# A nanobody against prefoldin subunit alpha from Metallosphaera sedula

This site on prefoldin subunit alpha poses a problem of mixed chemistry. Its helices present leucines and isoleucine among glutamates, lysines and arginines, and a loop adds another leucine. A binder must cover the nonpolar surface while leaving the charges hydrated or paired.

Target sequence: MAESNNRMVVSLEDLLAQADALRKEIDALQKLRDEIAESLNAARSAKEAINLIKGQGKDLLLSADRRGFVLLKVTEIPSSKVLVNLGLGYYAEIEPDQASKILDEREEQLNKSLQDITARLNNAVNAYTQIAEILNRAQQQQGE

Starting nanobody: QVQLVESGGGMVQPGGSLRLSCAASGFYLEYYSMSWVRRAPGKGPEWVSTIQFFEPSTSYAESVEGRFTISRDNAKNTLYLQMNSLKPEDTALYYCAKLSLFDFDFDNLYWGQGTQVTVSS

Predicted starting complex, target first:
């Protein structure tokens, strides 16, 4: 008696479809993880810049590009306040300590997000690996 | 490819209610802060509400606080705006927006096509 064909028999097409879906999920999660890591680095760099502004008595070196190929030497910053990105193209002009607090809160949220994404990614990779092993066994049995 | 499709707008009398939806595709809505923005005829964009990424925290413009509720359903990858006690000044084209993850790259800001809300007697 075929007690439960849904439990004991999985078609090759179903496994291939599941593997394809997992591969797409893995790609999407990896891309998101990388984006969050870049955002964390940006937040960390912004906090460092804020600290330099708060009490810097010497010249600042600012990068004109993301890789630091060109540095600008800044000898004076005429304002103690900073502009903080609120999203939607708007910035708020606020005190450095308040900006640091906002960045700390944002960084905490990003870290929690990253932990969740990493767990989802690990689960998806494990599932993909198990399906790949099943497919290899099934292929060897059918390729006789 | 990121896509946002707003729906649920319409005509309603003052005091009425509407629920707007924003179906997202091409990204996991849960991991981005999302906003509702509206544009009344002949005016610039006005921020309405934001829900923060991952662990939701909500904020509202003073003009809508207590009347509007932003929410999301991560399983459906959909953002909502429940609008109650609607007023004629709420008449506008409503957009949902995907915000950047604190990135200085403004090219990552995405908008839908909008859904029209009209509140009139």
């Amino acid at each position: 008696m075929a007690e439960s064909n849904n439990r004991m028999v999985v078609s090759l097409e179903d496994l291939l479809a599941q593997a394809d879906a997992l591969r797409k999920e893995i790609d999407a999660l990896q891309k998101l993880r990388d984006e969050i890591a870049e955002s964390l680095n940006a937040a960390r760099s912004a906090k460092e810049a804020i600290n330099l502004i708060k009490g810097q008595g010497k010249d600042l070196l600012l990068s004109a590009d993301r890789r630091g190929f060109v540095l600008l030497k800044v000898t004076e910053i005429p304002s103690s306040k900073v502009l903080v990105n609120l999203g939607l193209g708007y910035y708020a002009e606020i005190e450095p300590d308040q900006a640091s607090k906002i960045l700390d809160e944002r960084e905490e949220q990003l870290n929690k997000s990253l932990q969740d994404i990493t767990a989802r990614l690990n689960n998806a990779v494990n599932a993909y690996t198990q399906i790949a092993e099943i497919l290899n066994r099934a292929q060897q049995q059918q390729g006789e | 490819q990121v896509q946002l499709v707003e729906s649920g707008g319409g005509m309603v009398q003052p005091g009425g209610s509407l629920r707007l939806s924003c179906a997202a595709s091409g990204f996991y809505l849960e991991y981005y802060s999302m906003s509702w923005v509206r544009r009344a005829p002949g005016k610039g964009p006005e921020w309405v509400s934001t829900i923060q990424f991952f662990e939701p925290s909500t904020s509202y413009a003073e003009s809508v606080e207590g009347r509007f509720t932003i929410s999301r359903d991560n399983a459906k990858n959909t953002l909502y705006l429940q609008m109650n006690s609607l007023k004629p000044e709420d008449t506008a084209l409503y957009y949902c927006a995907k915000l950047s993850l604190f990135d200085f790259d403004f090219d990552n800001l995405y908008w839908g096509q909008g859904t029209q809300v009209t509140v009139s007697s």

All structures and binding effects here are computed, so experiments could tell a different story. Residues are numbered sequentially along each chain, not by an antibody scheme. Each step modifies the parent, meaning the best design so far.

## 1. L101S

L101S is predicted to impair binding. In the parent, CDR3 residue Leu101 lies against target Glu35, Ile36 and Leu110, whereas the serine variant cannot be placed reliably. A small hydroxyl side chain probably covers this largely nonpolar patch poorly. Leucine stays.

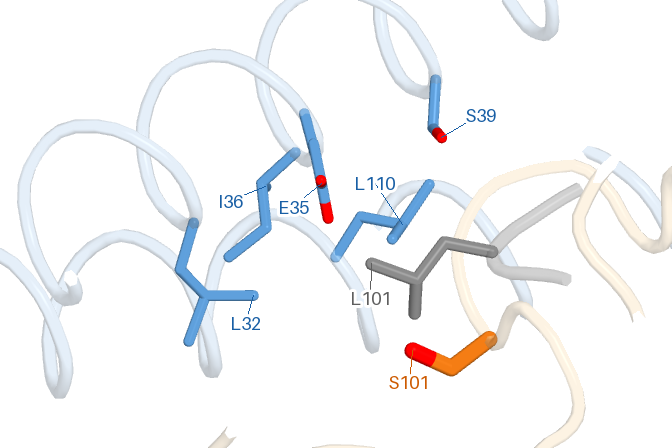
L101S near target Leu32, Glu35, Ile36 and Leu110, with the old side chain gray, the new one orange and target residues blue. In every panel, a dashed line is a polar contact in that particular model; the text goes by what most predictions agree on, which may be fewer bonds.

## 2. F102W

F102W underperforms in silico and is dropped. Phe102 in CDR3 contacts target Ala43, Leu103 and Arg106, but tryptophan yields no dependable binding geometry. The larger indole may not fit that space.

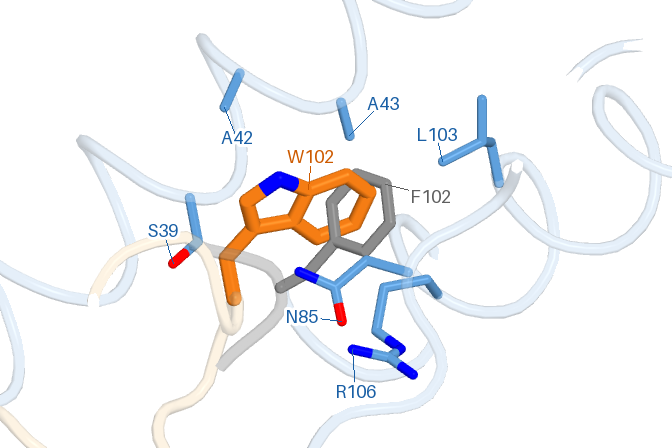
F102W beside target Ala42, Ala43, Leu103 and Arg106.

## 3. D103N

D103N leaves predicted binding about the same. Binder Asp103 only grazes target Asn85, while asparagine hydrogen-bonds to it through backbone groups and also touches target Gly87. Elsewhere, binder Gln52 gains a hydrogen bond to target Gln109. New polar contacts may merely repay the cost of displacing water, and the parent is kept.

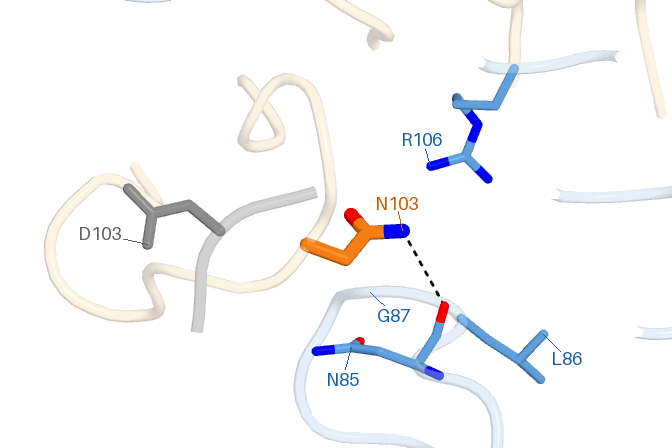
D103N near target Asn85, Gly87 and Arg106, with the old binder laid onto the new pose.

## 4. Y28P+F53G+F54L+L101V

The Y28P+F53G+F54L+L101V variant is expected to be a weaker binder. In the parent, Tyr28 meets target Leu29, Phe53 meets target Gln109 and Leu110, and Phe54 meets target Lys112, Ser113 and Asp116. These rings all disappear while binder Leu101 shortens, and no trustworthy complex emerges. Lost nonpolar coverage is a plausible cause, but no single substitution can be blamed. None is retained.

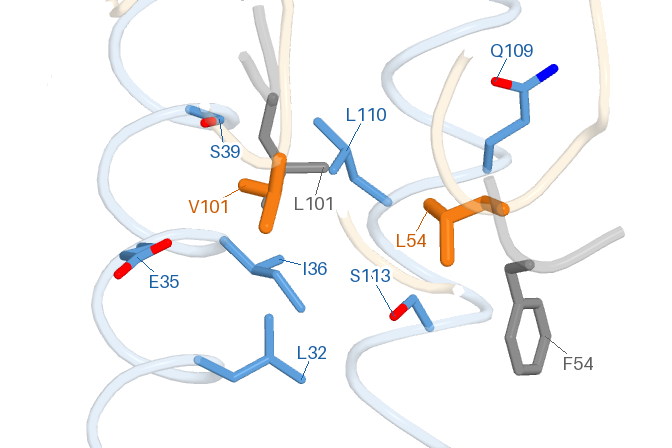
L101V and F54L among target Leu32, Ile36, Leu110 and Ser113.

## 5. F54E

F54E is inferior by the score, so phenylalanine stays. The CDR2 ring rests against target Lys112, Ser113 and Asp116, and with glutamate the binder's placement becomes uncertain. Although a carboxylate could pair with the lysine, losing the ring and approaching the aspartate's negative charge may cost more.

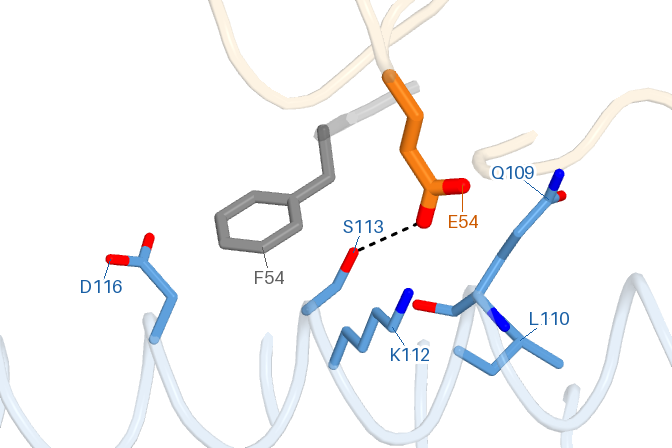
F54E beside target Lys112, Ser113 and Asp116.

## 6. F53G+F54L+F106P

With F53G+F54L+F106P, the modelled interface deteriorates. The substitutions remove both CDR2 rings from the target surface between Gln109 and Asp116, along with the CDR3 ring that touches target Gly89. The variant has no reliable pose from which to read new contacts. Too much aromatic surface may have gone without replacement, and the starting design remains the parent.

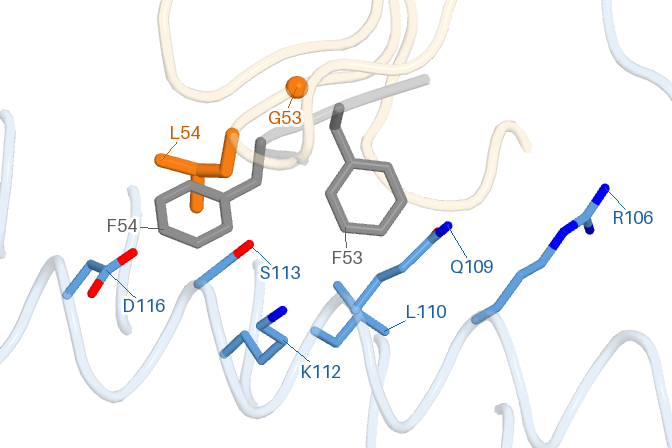
F54L and F53G near target Gln109, Leu110, Lys112 and Asp116.

## 7. L109P

L109P is predicted to improve binding slightly and is carried forward. Both leucine and proline at this CDR3 position contact Leu88 in the target loop, and binder Phe102 gains contact with target Ser39. Proline may help by restricting the CDR3 backbone while keeping a nonpolar surface.

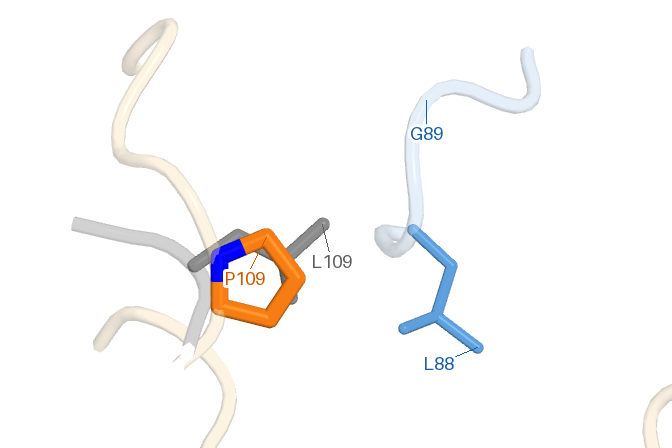
L109P beside target Leu88 and Gly89.

## 8. Y28P+Q52E+F102Y+D103A

Y28P+Q52E+F102Y+D103A performs about like the parent in silico and is not adopted. Binder Ala103 gives up the aspartate's salt bridge to target Arg106 and backbone hydrogen bond to target Asn85, while binder Glu52 forms its own bridge to that arginine. Binder Tyr102 hydrogen-bonds to target Glu38 but leaves target Ala42, Ala43 and Arg106. Binder Pro28 loses the contact with target Leu29. Gains and losses may simply cancel.

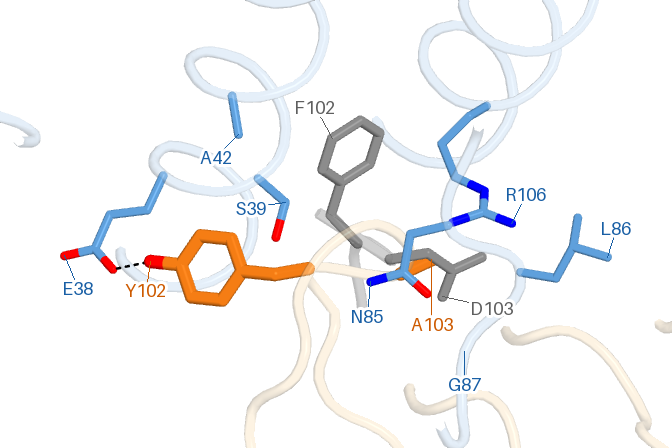
F102Y and D103A with target Glu38, Ser39, Asn85 and Arg106.

## 9. F53G+L101I+F104W

F53G+L101I+F104W outperforms the parent in silico and replaces it. Binder Gly53 makes no lasting contact, vacating target Arg106, Gln109 and Leu110. Binder Trp104 now covers those same residues, whereas the phenylalanine it replaces touches target Leu103. It also hydrogen-bonds to target Gln109 and, through its backbone, to Asn85. Binder Ile101 keeps target Ile36 and trades Glu35 for Leu32.

The pose shifts too: binder Tyr31 loses contacts with target Asp116 and Ile117 and gains Glu25 and Leu29, framework Trp47 reaches target Leu88, and binder Glu30 is no longer near the like charge of target Asp116. The indole appears to take over the job of the deleted ring, though the substitutions are not tested separately.

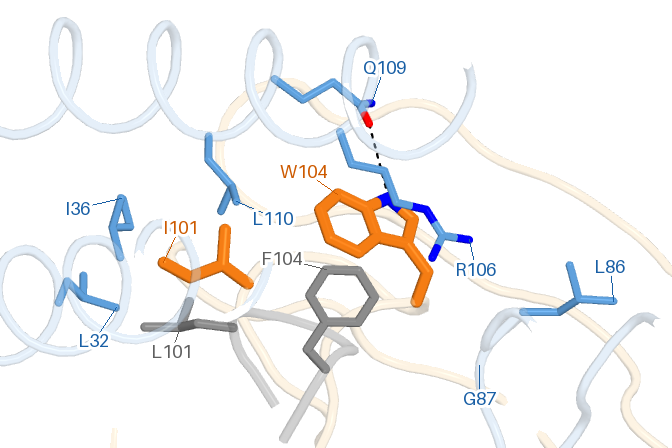
F104W and L101I near target Leu32, Ile36, Arg106, Gln109 and Leu110, with the old binder laid onto the new pose.

## 10. F54L

F54L is slightly superior by the score and joins the parent. In the shifted pose, binder Phe54 contacts target Leu32, Asp116, Ile117 and Arg120, and leucine retains only Ile117. This shrinking footprint does not explain the gain. The same substitution belongs to the losing sets of steps 4 and 6, which shows how little a combined result says about one member in another background.

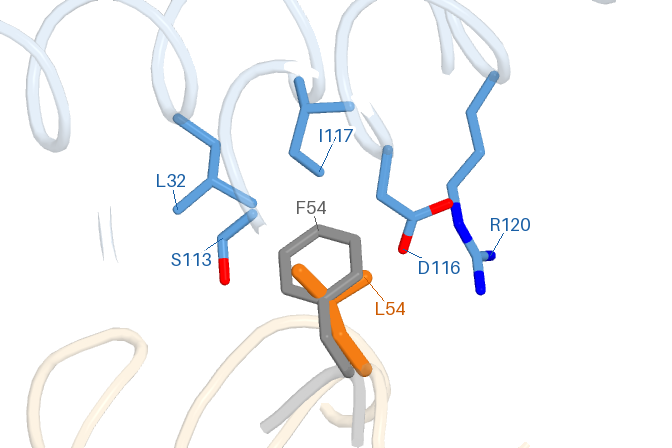
F54L among target Leu32, Asp116, Ile117 and Arg120.

## 11. E55Q+S100Y+F106M

E55Q+S100Y+F106M is predicted to impair binding and is discarded. Binder positions 55 and 100 go from marginal contact to closer engagement: Gln55 hydrogen-bonds to target Ser113 and the Gln109 backbone, and Tyr100 leans on target Glu35. Binder Met106 contacts target Asn85 and Tyr91 instead of Gly87 and Leu88. The contacts offer no clear cause for the decline.

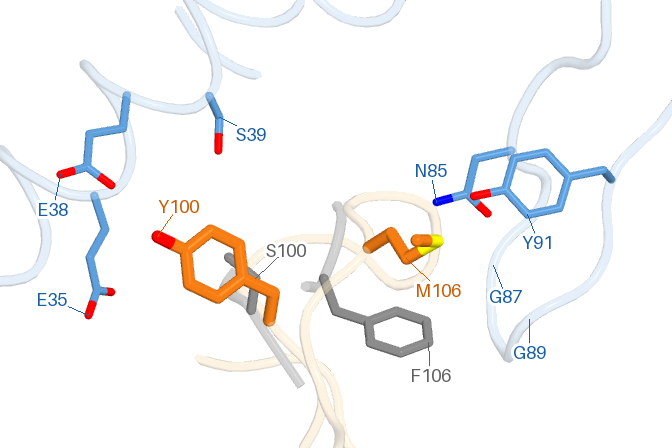
F106M and S100Y with target Glu35, Asn85, Gly87 and Tyr91.

## 12. L54I

L54I makes no appreciable difference to predicted binding. Isoleucine keeps the contact with target Ile117 and adds one with Asp116. The position seems indifferent to where this aliphatic side chain branches, and leucine stays.

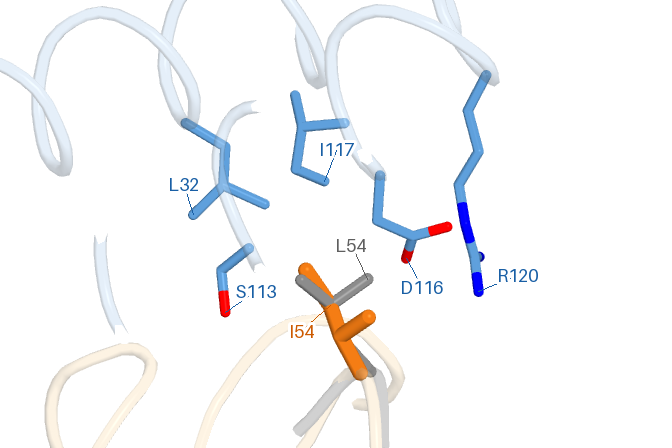
L54I beside target Asp116, Ile117 and Arg120.

## 13. Y28N

Y28N is expected to give a weaker binder and is not kept. Tyr28 in CDR1 rests on target Ala28, which asparagine hardly reaches, and binder Tyr32 loses its hydrogen bond to target Glu35. A small polar amide may suit the alanine's methyl group poorly or unsettle the rest of CDR1.

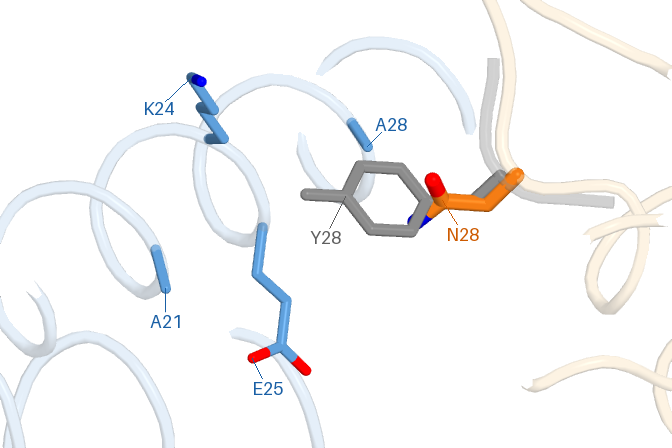
Y28N near target Lys24, Glu25 and Ala28.

## 14. Y28P+E30S+P109L

Y28P+E30S+P109L underperforms in silico, leaving the parent in place. Binder Pro28 still touches target Ala28, and the restored Leu109 reaches target Leu88, which the parent's proline no longer does. Binder Ser30, however, loses the glutamate's salt bridge to target Arg120. That loss and a more flexible CDR3 are both plausible causes, but neither is isolated here.

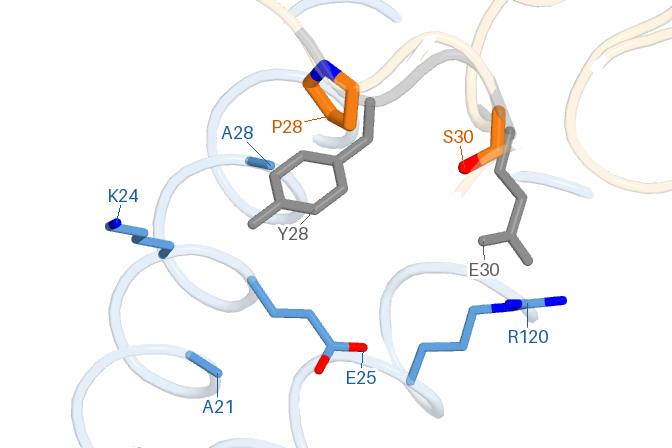
Y28P and E30S with target Glu25, Ala28 and Arg120.

## 15. S100G+I101P+D103A+F106P

With S100G+I101P+D103A+F106P, the modelled interface improves, and the whole set is carried forward. Binder Pro101 sits against target Leu32 where isoleucine meets Ile36, and binder Pro106 contacts target Asn85 where phenylalanine meets Gly87 and Leu88. Binder positions 100 and 103 make little contact before or after.

Elsewhere, binder Tyr31 gains a hydrogen bond to target Arg120, binder Leu54 moves from target Ile117 to Ile36, and binder Trp104 loses its hydrogen bond to target Gln109. Glycine and proline strongly affect backbone geometry, so a reshaped CDR3 may underlie the gain, which belongs to the set as a whole.

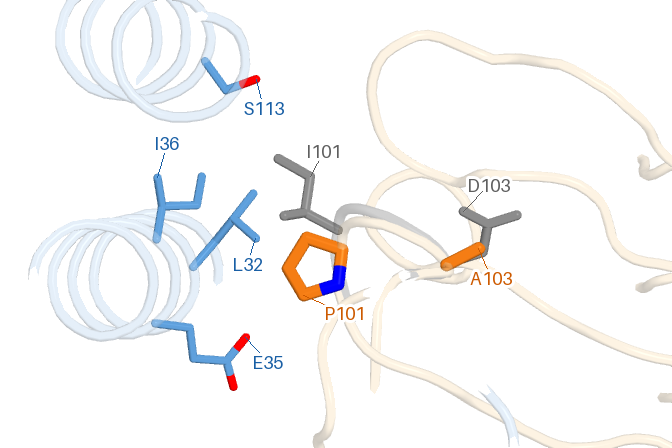
I101P and D103A, shown with target Leu32, Glu35, Ile36 and Ser113.

## 16. Y28P

Y28P is roughly level with the parent by the score, so tyrosine stays. Binder Tyr28 now contacts target Glu25, while proline contacts target Ala28. Together with step 13, this suggests that the position benefits from some nonpolar surface but need not be aromatic, although the two parents differ.

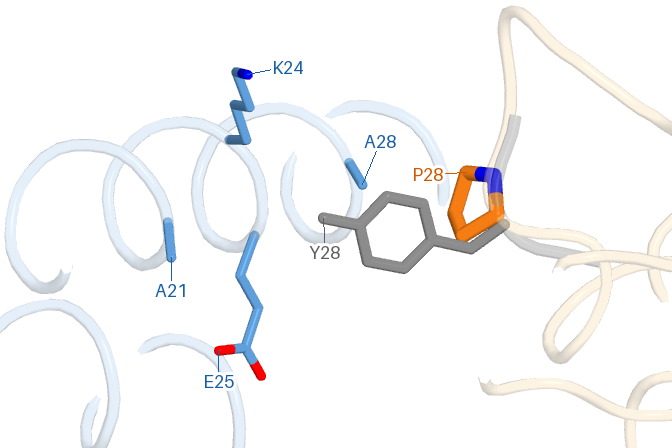
Y28P near target Lys24, Glu25 and Ala28.

## What the predictions favor

The best design is the product of step 15. It is predicted to bind far better than the start, with moderate confidence in its modelled interface.

Final nanobody: QVQLVESGGGMVQPGGSLRLSCAASGFYLEYYSMSWVRRAPGKGPEWVSTIQGLEPSTSYAESVEGRFTISRDNAKNTLYLQMNSLKPEDTALYYCAKLGPFAWDPDNPYWGQGTQVTVSS

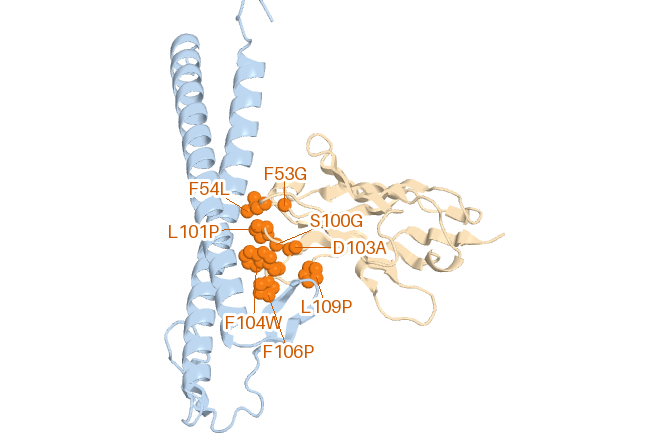
The final complex, with the target pale blue, the binder pale orange and side chains that differ from the start as orange spheres.

The predictions favor aromatic cover for the helix bearing target Arg106, Gln109 and Leu110, supplied by binder Phe102 and Trp104. Target Leu32 and Ile36 take compact nonpolar partners, binder Pro101 and Leu54, and target Leu88 is met by binder Trp47 and Leu99. Binder Tyr31 and Tyr32 suit the site's mixed chemistry: both lie against target Leu32 while hydrogen-bonding to target Arg120 and Glu35, respectively. Binder Glu55 and Asp105 add hydrogen bonds to target Gln109 and Ser39. A proline-rich CDR3 is favored in this setting, although its Asp107 remains near target Glu35, a possible repulsion that no step tests.

The predictions disfavor serine at binder position 101, glutamate at 54, asparagine at 28 and tryptophan at 102, each tried in only one background. They also argue against removing both CDR2 rings with nothing to cover the vacated surface. Extra hydrogen bonds alone do not reliably improve predicted binding; the favored pattern is well-fitted nonpolar cover, with polar groups that meet the surrounding charges.